Biochemist: The target is the HTH OST-type domain of bovine Tudor domain-containing protein 7: MPGDFKEKVAELLVKYSSGLWASALPKTFEDMYKVKLPEDALKNLDLLSDVCTVDYISGNPQKAILYAKL

The starting binder is a nanobody: EVQLVESGGGVVQPGGSLRLSCAASGFTFNNYNMYWYRQAAGIERELIASIYISGTTQYVDSVKGRFTISRDNSENTMYLQMNSLRAEDTGLYYCARGPAPNLDNEYYPSPGVEYWGQGTLVTVSS

Co-folded model of the target and the binder:
């Protein structure tokens, strides 16, 4: 598990200040950093909660938007 | 045309309170993330509080527990309740609106703030 992927996710989300769909994170991450996002991050968004804000639209657990932490 | 008009600034003693308002017009208010920024003399504007479409809020550490951002979608107005004010809170306070979210797409465009208000001055002095 790359130890710095959370820091990269935090950095990436600064560029998406209006939010980034969690489903778009793997492609966006790979496009920016040229490495794949670890699969554990996709399966458990709680792993990312210490470096970003995870927000669900209309209470839908299948739709999450990620925001940079302030 | 998009307009953001701040009000409620003034002079207050340390420990005091102020409530800022941002009246919004020219867009569908409840579809946008909204922000408060502040600017002290000689410093770049800094984001201090965010309120998202869902109602979720975030704050920078320096204002957590003292400031509360809120919105009233029926009044097209955002608020900043500022309590326990300190001299370092002195500055111009700006209402800001982010870009339109792309709700039909898995991406939101970024550059952050598209529109700014004119600012309302808050002075905390003894």
């Amino acid at each position: 598990m790359p130890g710095d992927f959370k820091e990269k996710v935090a950095e990436l989300l600064v560029k998406y200040s209006s939010g980034l769909w969690a489903s778009a994170l793997p492609k966006t991450f790979e496009d920016m950093y040229k490495v794949k996002l670890p699969e554990d991050a996709l399966k458990n968004l709680d792993l990312l909660s210490d470096v970003c804000t995870v927000d669900y639209i209309s209470g839908n657990p299948q739709k999450a938007i990620l925001y940079a932490k302030l | 045309e998009v307009q953001l008009v701040e009000s409620g600034g003034g002079v207050v003693q340390p420990g005091g309170s102020l409530r800022l308002s941002c009246a919004a017009s020219g867009f569908t208010f409840n579809n946008y993330n909204m922000y408060w920024y502040r600017q002290a003399a000689g410093i770049e504007r800094e984001l201090i509080a965010s309120i998202y479409i869902s109602g979720t809020t975030q704050y920078v550490d320096s204002v957590k527990g003292r400031f509360t951002i809120s919105r009233d979608n029926s009044e097209n107005t955002m608020y900043l309740q500022m309590n326990s004010l300190r001299a370092e809170d002195t500055g111009l306070y700006y209402c800001a609106r982010g870009p339109a979210p792309n709700l039909d797409n898995e991406y939101y465009p970024s550059p952050g703030v598209e529109y700014w208000g004119q600012g309302t001055l808050v002075t905390v002095s003894s």

Where is the site?

Structural biologist: It spans the target's K15 to W21, mostly loop, and the strands and adjoining loops around T53, D55, I65, Y67 and L70. Numbering is sequential along each chain, with no antibody scheme. Every structure and binding effect here is computed, not measured.

Biochemist: The first step is G98R, in the binder's CDR3. What happens?

Structural biologist: The starting design has no reliable pose, so the glycine has no assignable contacts. The mutant is a far better predicted binder and becomes the best design so far. R98 hydrogen-bonds to target S17 and S18, probably anchoring CDR3 with a reach that glycine lacks.

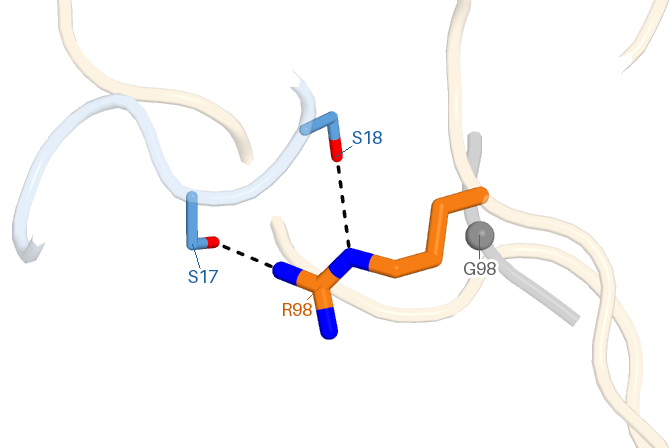
G98R beside target S17 and S18, with the old side chain gray, the new one orange and target residues blue. Dashes in these pictures mark polar contacts in a single prediction; the text counts only contacts that most of the models share.

Biochemist: And Q58R, in CDR2?

Structural biologist: The glutamine lies against target T53 and L70, hydrogen-bonding to T53 and the backbone of A68 and L70. Arginine scores far below it. The T53 bond survives but those to the backbone go, suggesting that this spot suits an amide, which can both donate and accept.

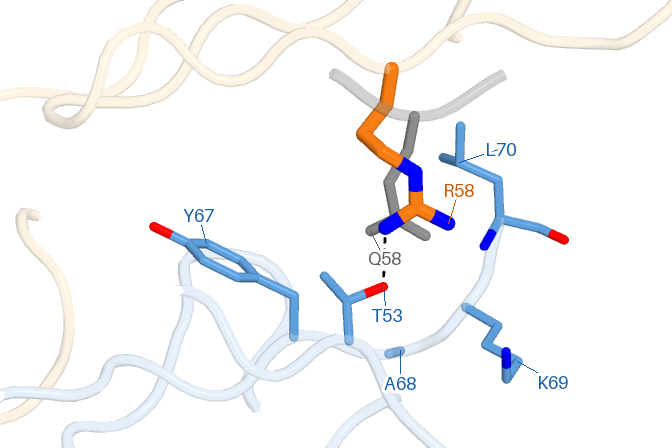
Q58R with target T53 and Y67 to L70.

Biochemist: What about R98T?

Structural biologist: That replaces the arginine bonded to target S17 and S18, and is expected to hurt. Threonine touches S18 without either bond, presumably being too short.

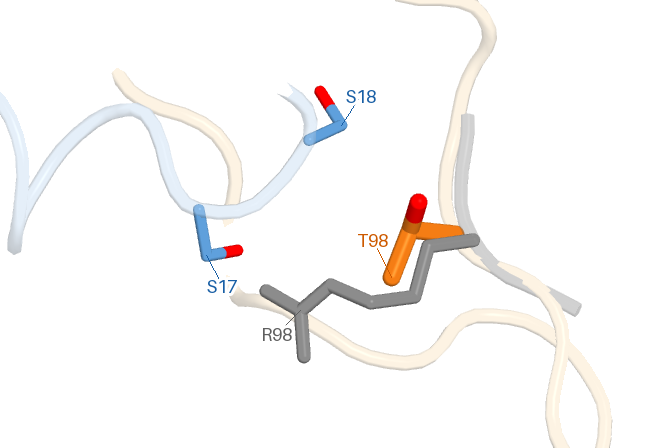
R98T with target S17 and S18.

Biochemist: Suppose Y52F and S54Y in CDR2 come with N102D in CDR3.

Structural biologist: Binder Y52 rests on target Y67, and S54 hydrogen-bonds to target D55. Binder N102 touches target Y16 and pairs backbones with G19 and W21. The combination scores above the best design so far, and all three mutations carry forward. F52 adds contact with target D55, D102 keeps the asparagine's contacts, and Y54 spreads over target W21, D55, Y56, I57 and I65. Binder residues 53 to 55 offer backbone hydrogen bonds to target D55. Covering that largely hydrophobic patch may help, though this step cannot apportion credit.

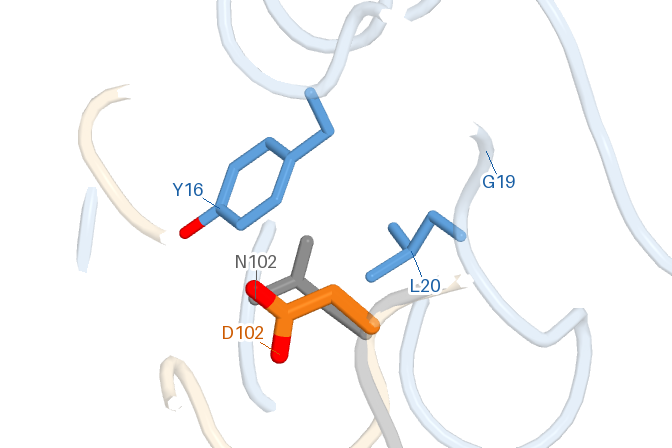
N102D with target Y16, G19 and L20.

Biochemist: How about F52Y, Y54S and R98G together?

Structural biologist: F52 touches target D55 and Y67, Y54 covers that patch, and R98 bonds to target S17. The variant is a far poorer predicted binder, with no dependable pose. It amounts to the starting design plus N102D, so that aspartate alone seems unable to establish the interface.

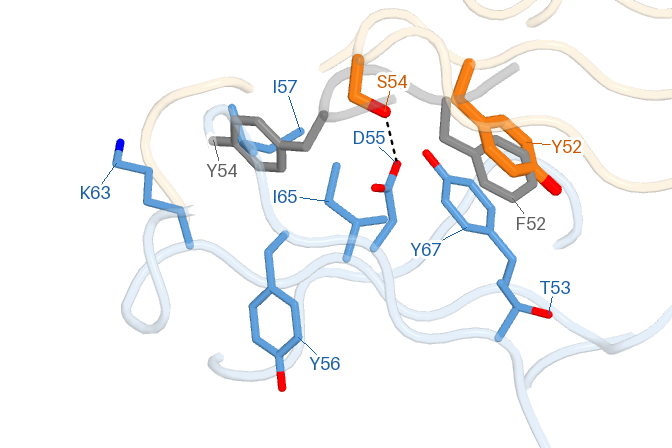
Y54S and F52Y near target D55, I57, I65 and Y67.

Biochemist: And Q58S, R98L and P99Q?

Structural biologist: Q58 bonds to target T53 and A68, R98 to target S17, and P99 grazes target S18. This set scores far below the best design so far. The pose shifts, and although Q99 bonds to target S18, binder S58 only brushes the surface and L98 finds no lasting partner. Losing polar anchors at both ends of the site probably outweighs the gain.

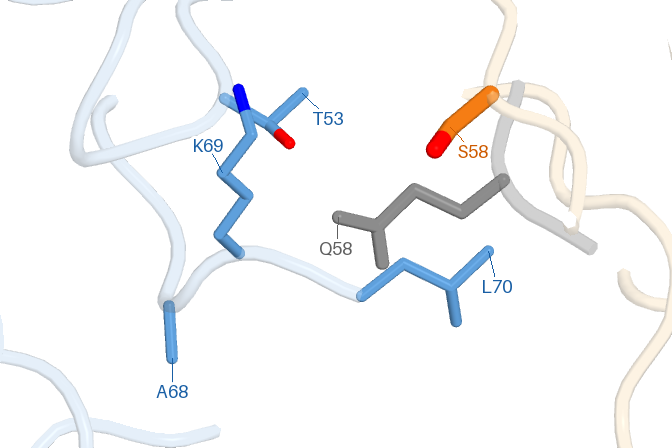
Q58S with target T53 and A68 to L70.

Biochemist: What does D102G do?

Structural biologist: The aspartate leans on target Y16 while its backbone pairs with G19 and W21. Removing its side chain is expected to hurt. Glycine keeps the pairing but loses the Y16 contact, and its flexibility may loosen CDR3.

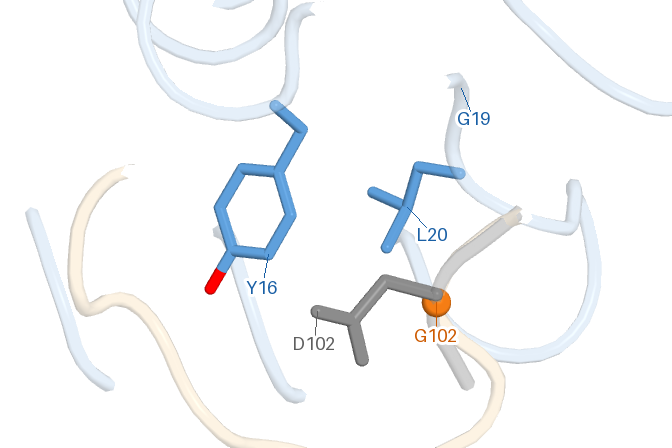
D102G with target Y16, G19 and L20.

Biochemist: And Q58S by itself?

Structural biologist: Glutamine reaches target T53, A68 and L70. Serine makes a poorer predicted binder. It retains only the L70 contact, so polarity without length appears insufficient.

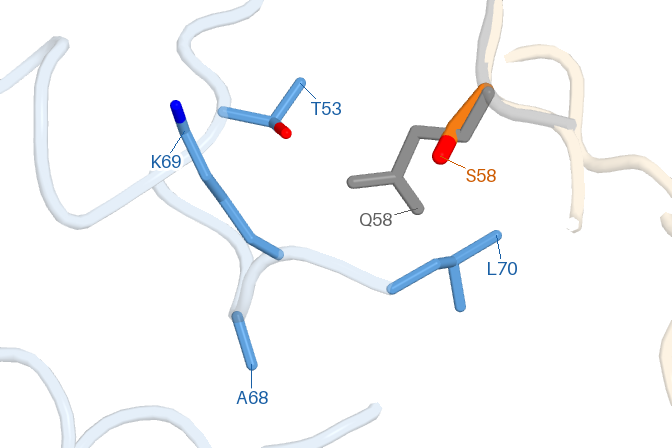
Q58S beside target T53, A68, K69 and L70.

Biochemist: Further along CDR3, what about Y108S?

Structural biologist: The ring lies against target K15 and Y16. This mutation is expected to hurt greatly, and the nanobody can no longer be placed with confidence. A small hydroxyl side chain probably cannot replace a broad ring against lysine's hydrocarbon stem and another aromatic.

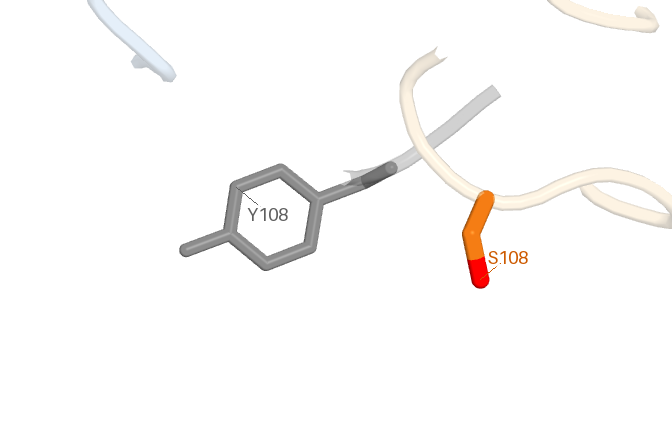
Y108S, with the earlier binder overlaid on the new pose and no target residue near enough to draw.

Biochemist: How does P101V fare?

Structural biologist: This CDR3 proline nestles against target G19, W21 and I65, with a backbone bond to W21. Valine scores below it. It keeps those neighbours, but its backbone bonds to target S18 instead, and binder Y54 loses target W21. Proline's rigidity may hold the loop in a better-fitting shape.

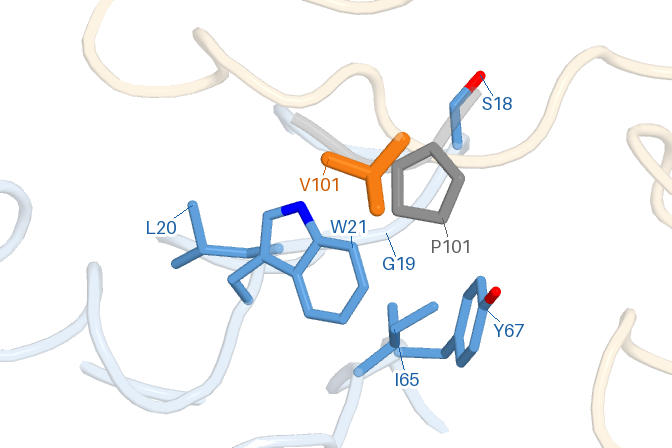
P101V with target S18 to W21, I65 and Y67.

Biochemist: Take F52Y, Q58F and R98T together.

Structural biologist: F52 contacts target D55 and Y67, Q58 bonds to target T53 and A68, and R98 to target S17. The result is a far poorer predicted binder. Y52 adds contact with target T53, but F58 and T98 make none of their predecessors' hydrogen bonds. Those losses are a likely cause, though the shares are unclear.

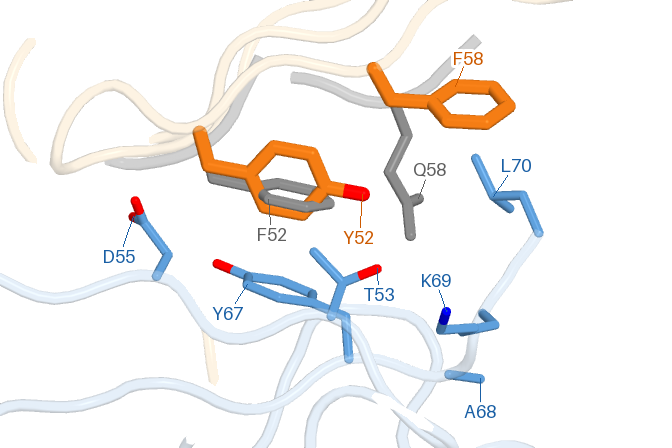
F52Y and Q58F with target T53, D55 and Y67 to L70.

Biochemist: And F52N, I53F and Y108L?

Structural biologist: F52 sits on target D55 and Y67, I53 touches target I65 and bonds through its backbone to D55, and Y108 meets target K15 and Y16. The trio scores far below the best design so far, and no trustworthy pose emerges. Losing the rings at 52 and 108, or crowding at 53, could be responsible.

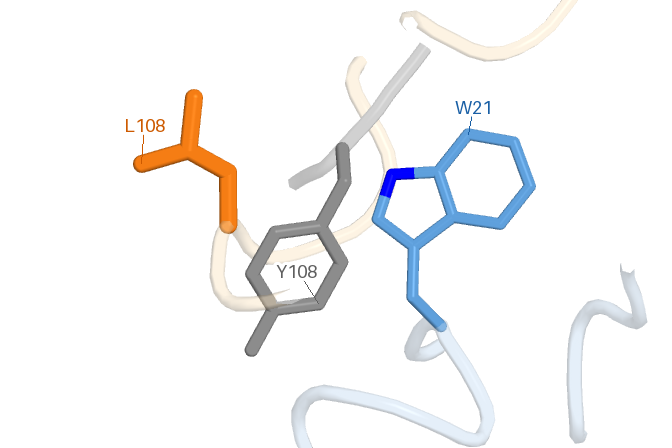
Y108L near target W21, with the earlier binder overlaid on the new pose.

Biochemist: What about Y107D?

Structural biologist: This CDR3 tyrosine has no consistent contact with the target. Replacing it is expected to hurt greatly. Aspartate has none either, so direct contacts don't explain the result. Binder Y108 loses target K15 and binder N105 loses its bond to target Y16, hinting at a reshaped loop.

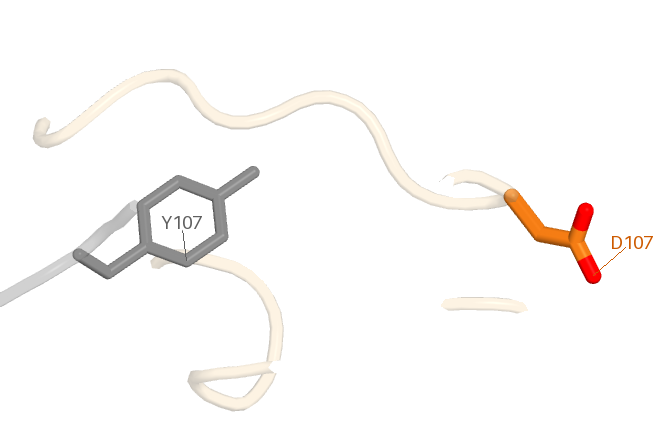
Y107D, with the earlier binder overlaid on the new pose and no target residue close enough to show.

Biochemist: And Y54S alone?

Structural biologist: The tyrosine spans target W21, D55, Y56, I57 and I65. With serine, the design is a far poorer predicted binder. Serine hydrogen-bonds to target D55 but leaves the patch uncovered, and binder F52 and I53 lose their D55 contacts. This isolates position 54 and suggests that its ring both buries surface and steadies CDR2.

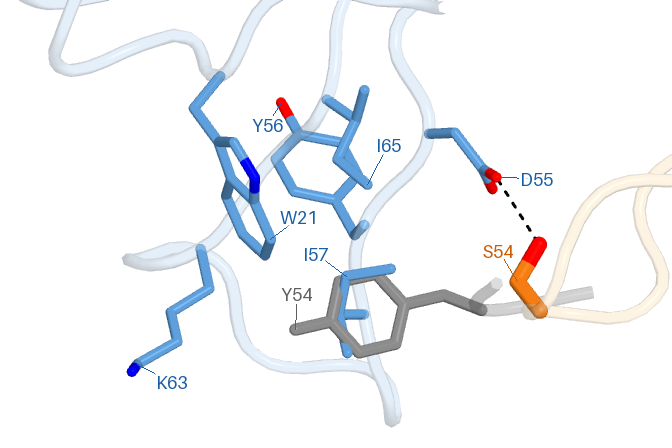
Y54S with target W21, D55 to I57, K63 and I65.

Biochemist: Nearby in CDR2, how does T56H do?

Structural biologist: Threonine hydrogen-bonds to target D55 and the backbone of V54. Histidine scores below it. It keeps the D55 interactions but misses V54, and binder G55 loses its own bond to D55. The compact hydroxyl probably fits this strand better than a ring does.

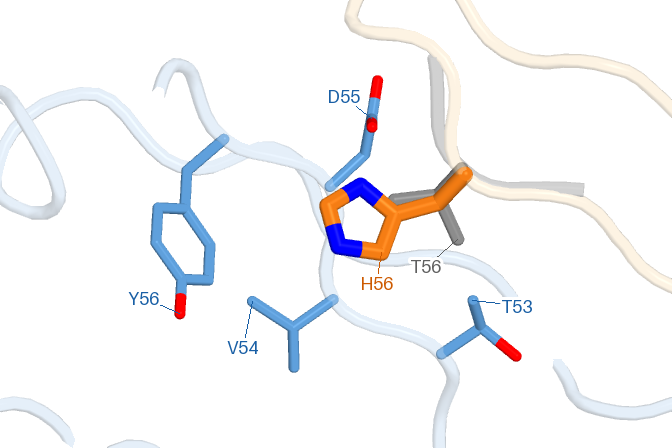
T56H with target T53 to Y56.

Biochemist: What happens with Y108V?

Structural biologist: It removes the ring from target K15 and Y16, and is expected to hurt. Valine makes a backbone bond to Y16 without reproducing the packing, so a small hydrophobic group seems an incomplete substitute.

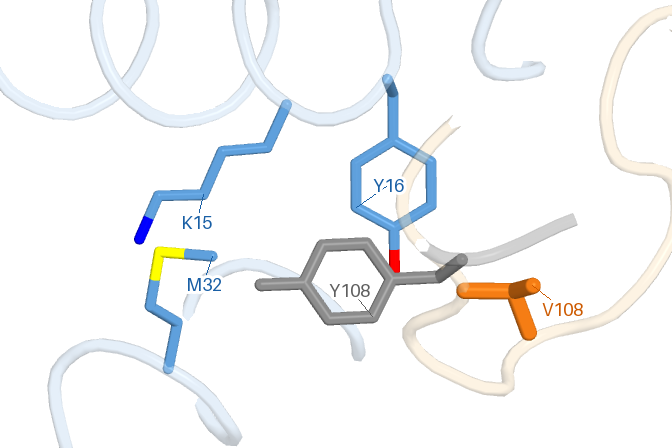
Y108V with target K15, Y16 and M32.

Biochemist: And L103W, also in CDR3?

Structural biologist: Leucine rests against target W21. Tryptophan scores about the same, so leucine stays. The larger ring touches that same residue, and its extra surface apparently brings no net benefit.

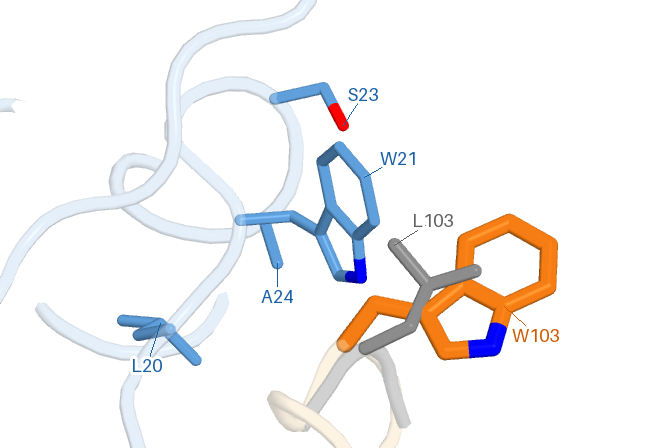
L103W with target L20, W21, S23 and A24.

Biochemist: How about T56N, Q58H and Y108S?

Structural biologist: T56 bonds to target V54 and D55, Q58 to target T53 and A68, and Y108 lies on target K15 and Y16. Together the mutations give a far poorer predicted binder with no reliable placement. Y108S does that alone, so we learn little about the other two.

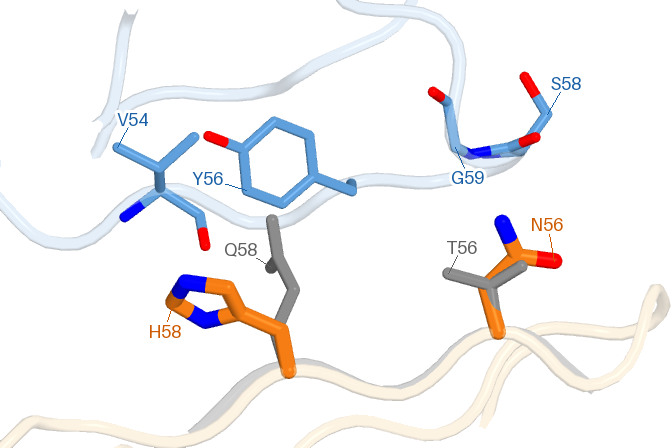
Q58H and T56N near target V54, Y56, S58 and G59, with the earlier binder overlaid on the new pose.

Biochemist: And A100P?

Structural biologist: This CDR3 alanine only skims target S18. Proline scores above it and is kept. It touches S18 just as lightly, so contacts don't explain the gain. Sitting beside binder P101, it may stiffen the loop in its bound shape.

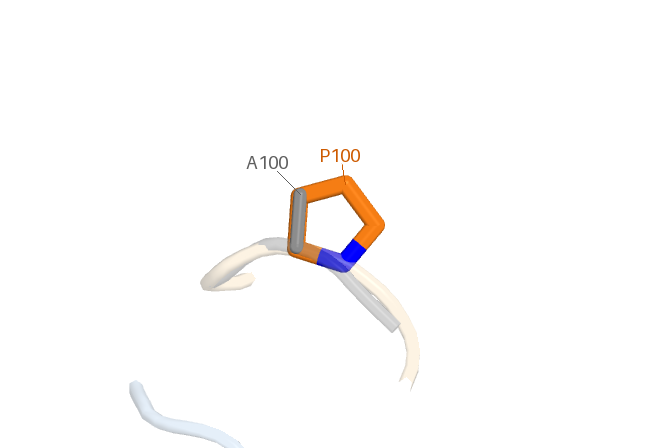
A100P, with no target residue near enough to draw.

Biochemist: Which design is best overall?

Structural biologist: The one carrying Y52F, S54Y, G98R, A100P and N102D. It is a far better predicted binder than the start, with a confidently modelled interface: EVQLVESGGGVVQPGGSLRLSCAASGFTFNNYNMYWYRQAAGIERELIASIFIYGTTQYVDSVKGRFTISRDNSENTMYLQMNSLRAEDTGLYYCARRPPPDLDNEYYPSPGVEYWGQGTLVTVSS

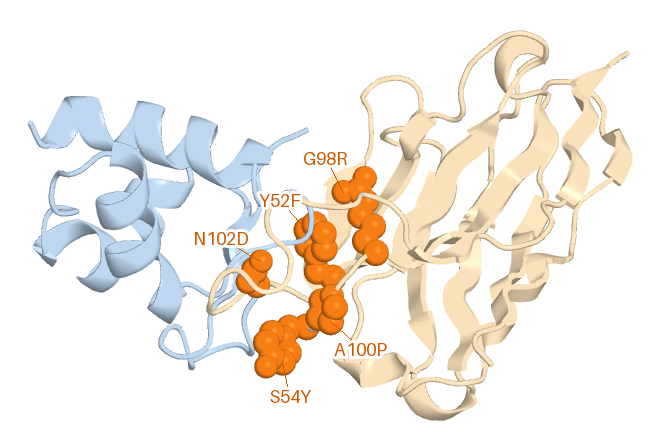
The final complex, with the target pale blue, the binder pale orange and side chains that differ from the start as orange spheres.

Biochemist: So what does this target want from a binder?

Structural biologist: In CDR2, the predictions favor tyrosine at 54 over target W21, I57 and I65, with the surrounding backbone and a compact threonine at 56 hydrogen-bonding to target D55. Glutamine at 58 suits target T53 and the A68 backbone. An aromatic at 52 meets target Y67, though its contribution is never isolated.

In CDR3, they favor arginine at 98 reaching target S17, prolines at 100 and 101, and tyrosine at 108 against target K15 and Y16. Position 102 does better with a side chain touching target Y16 while its backbone pairs with G19 and W21. Position 103 accepts leucine or tryptophan.

They argue against shrinking binder residues 54, 98, 102 or 108, trading glutamine 58 for serine or arginine, or putting histidine at 56. They also disfavor aspartate at 107, where the tyrosine seems to matter without steadily touching the target.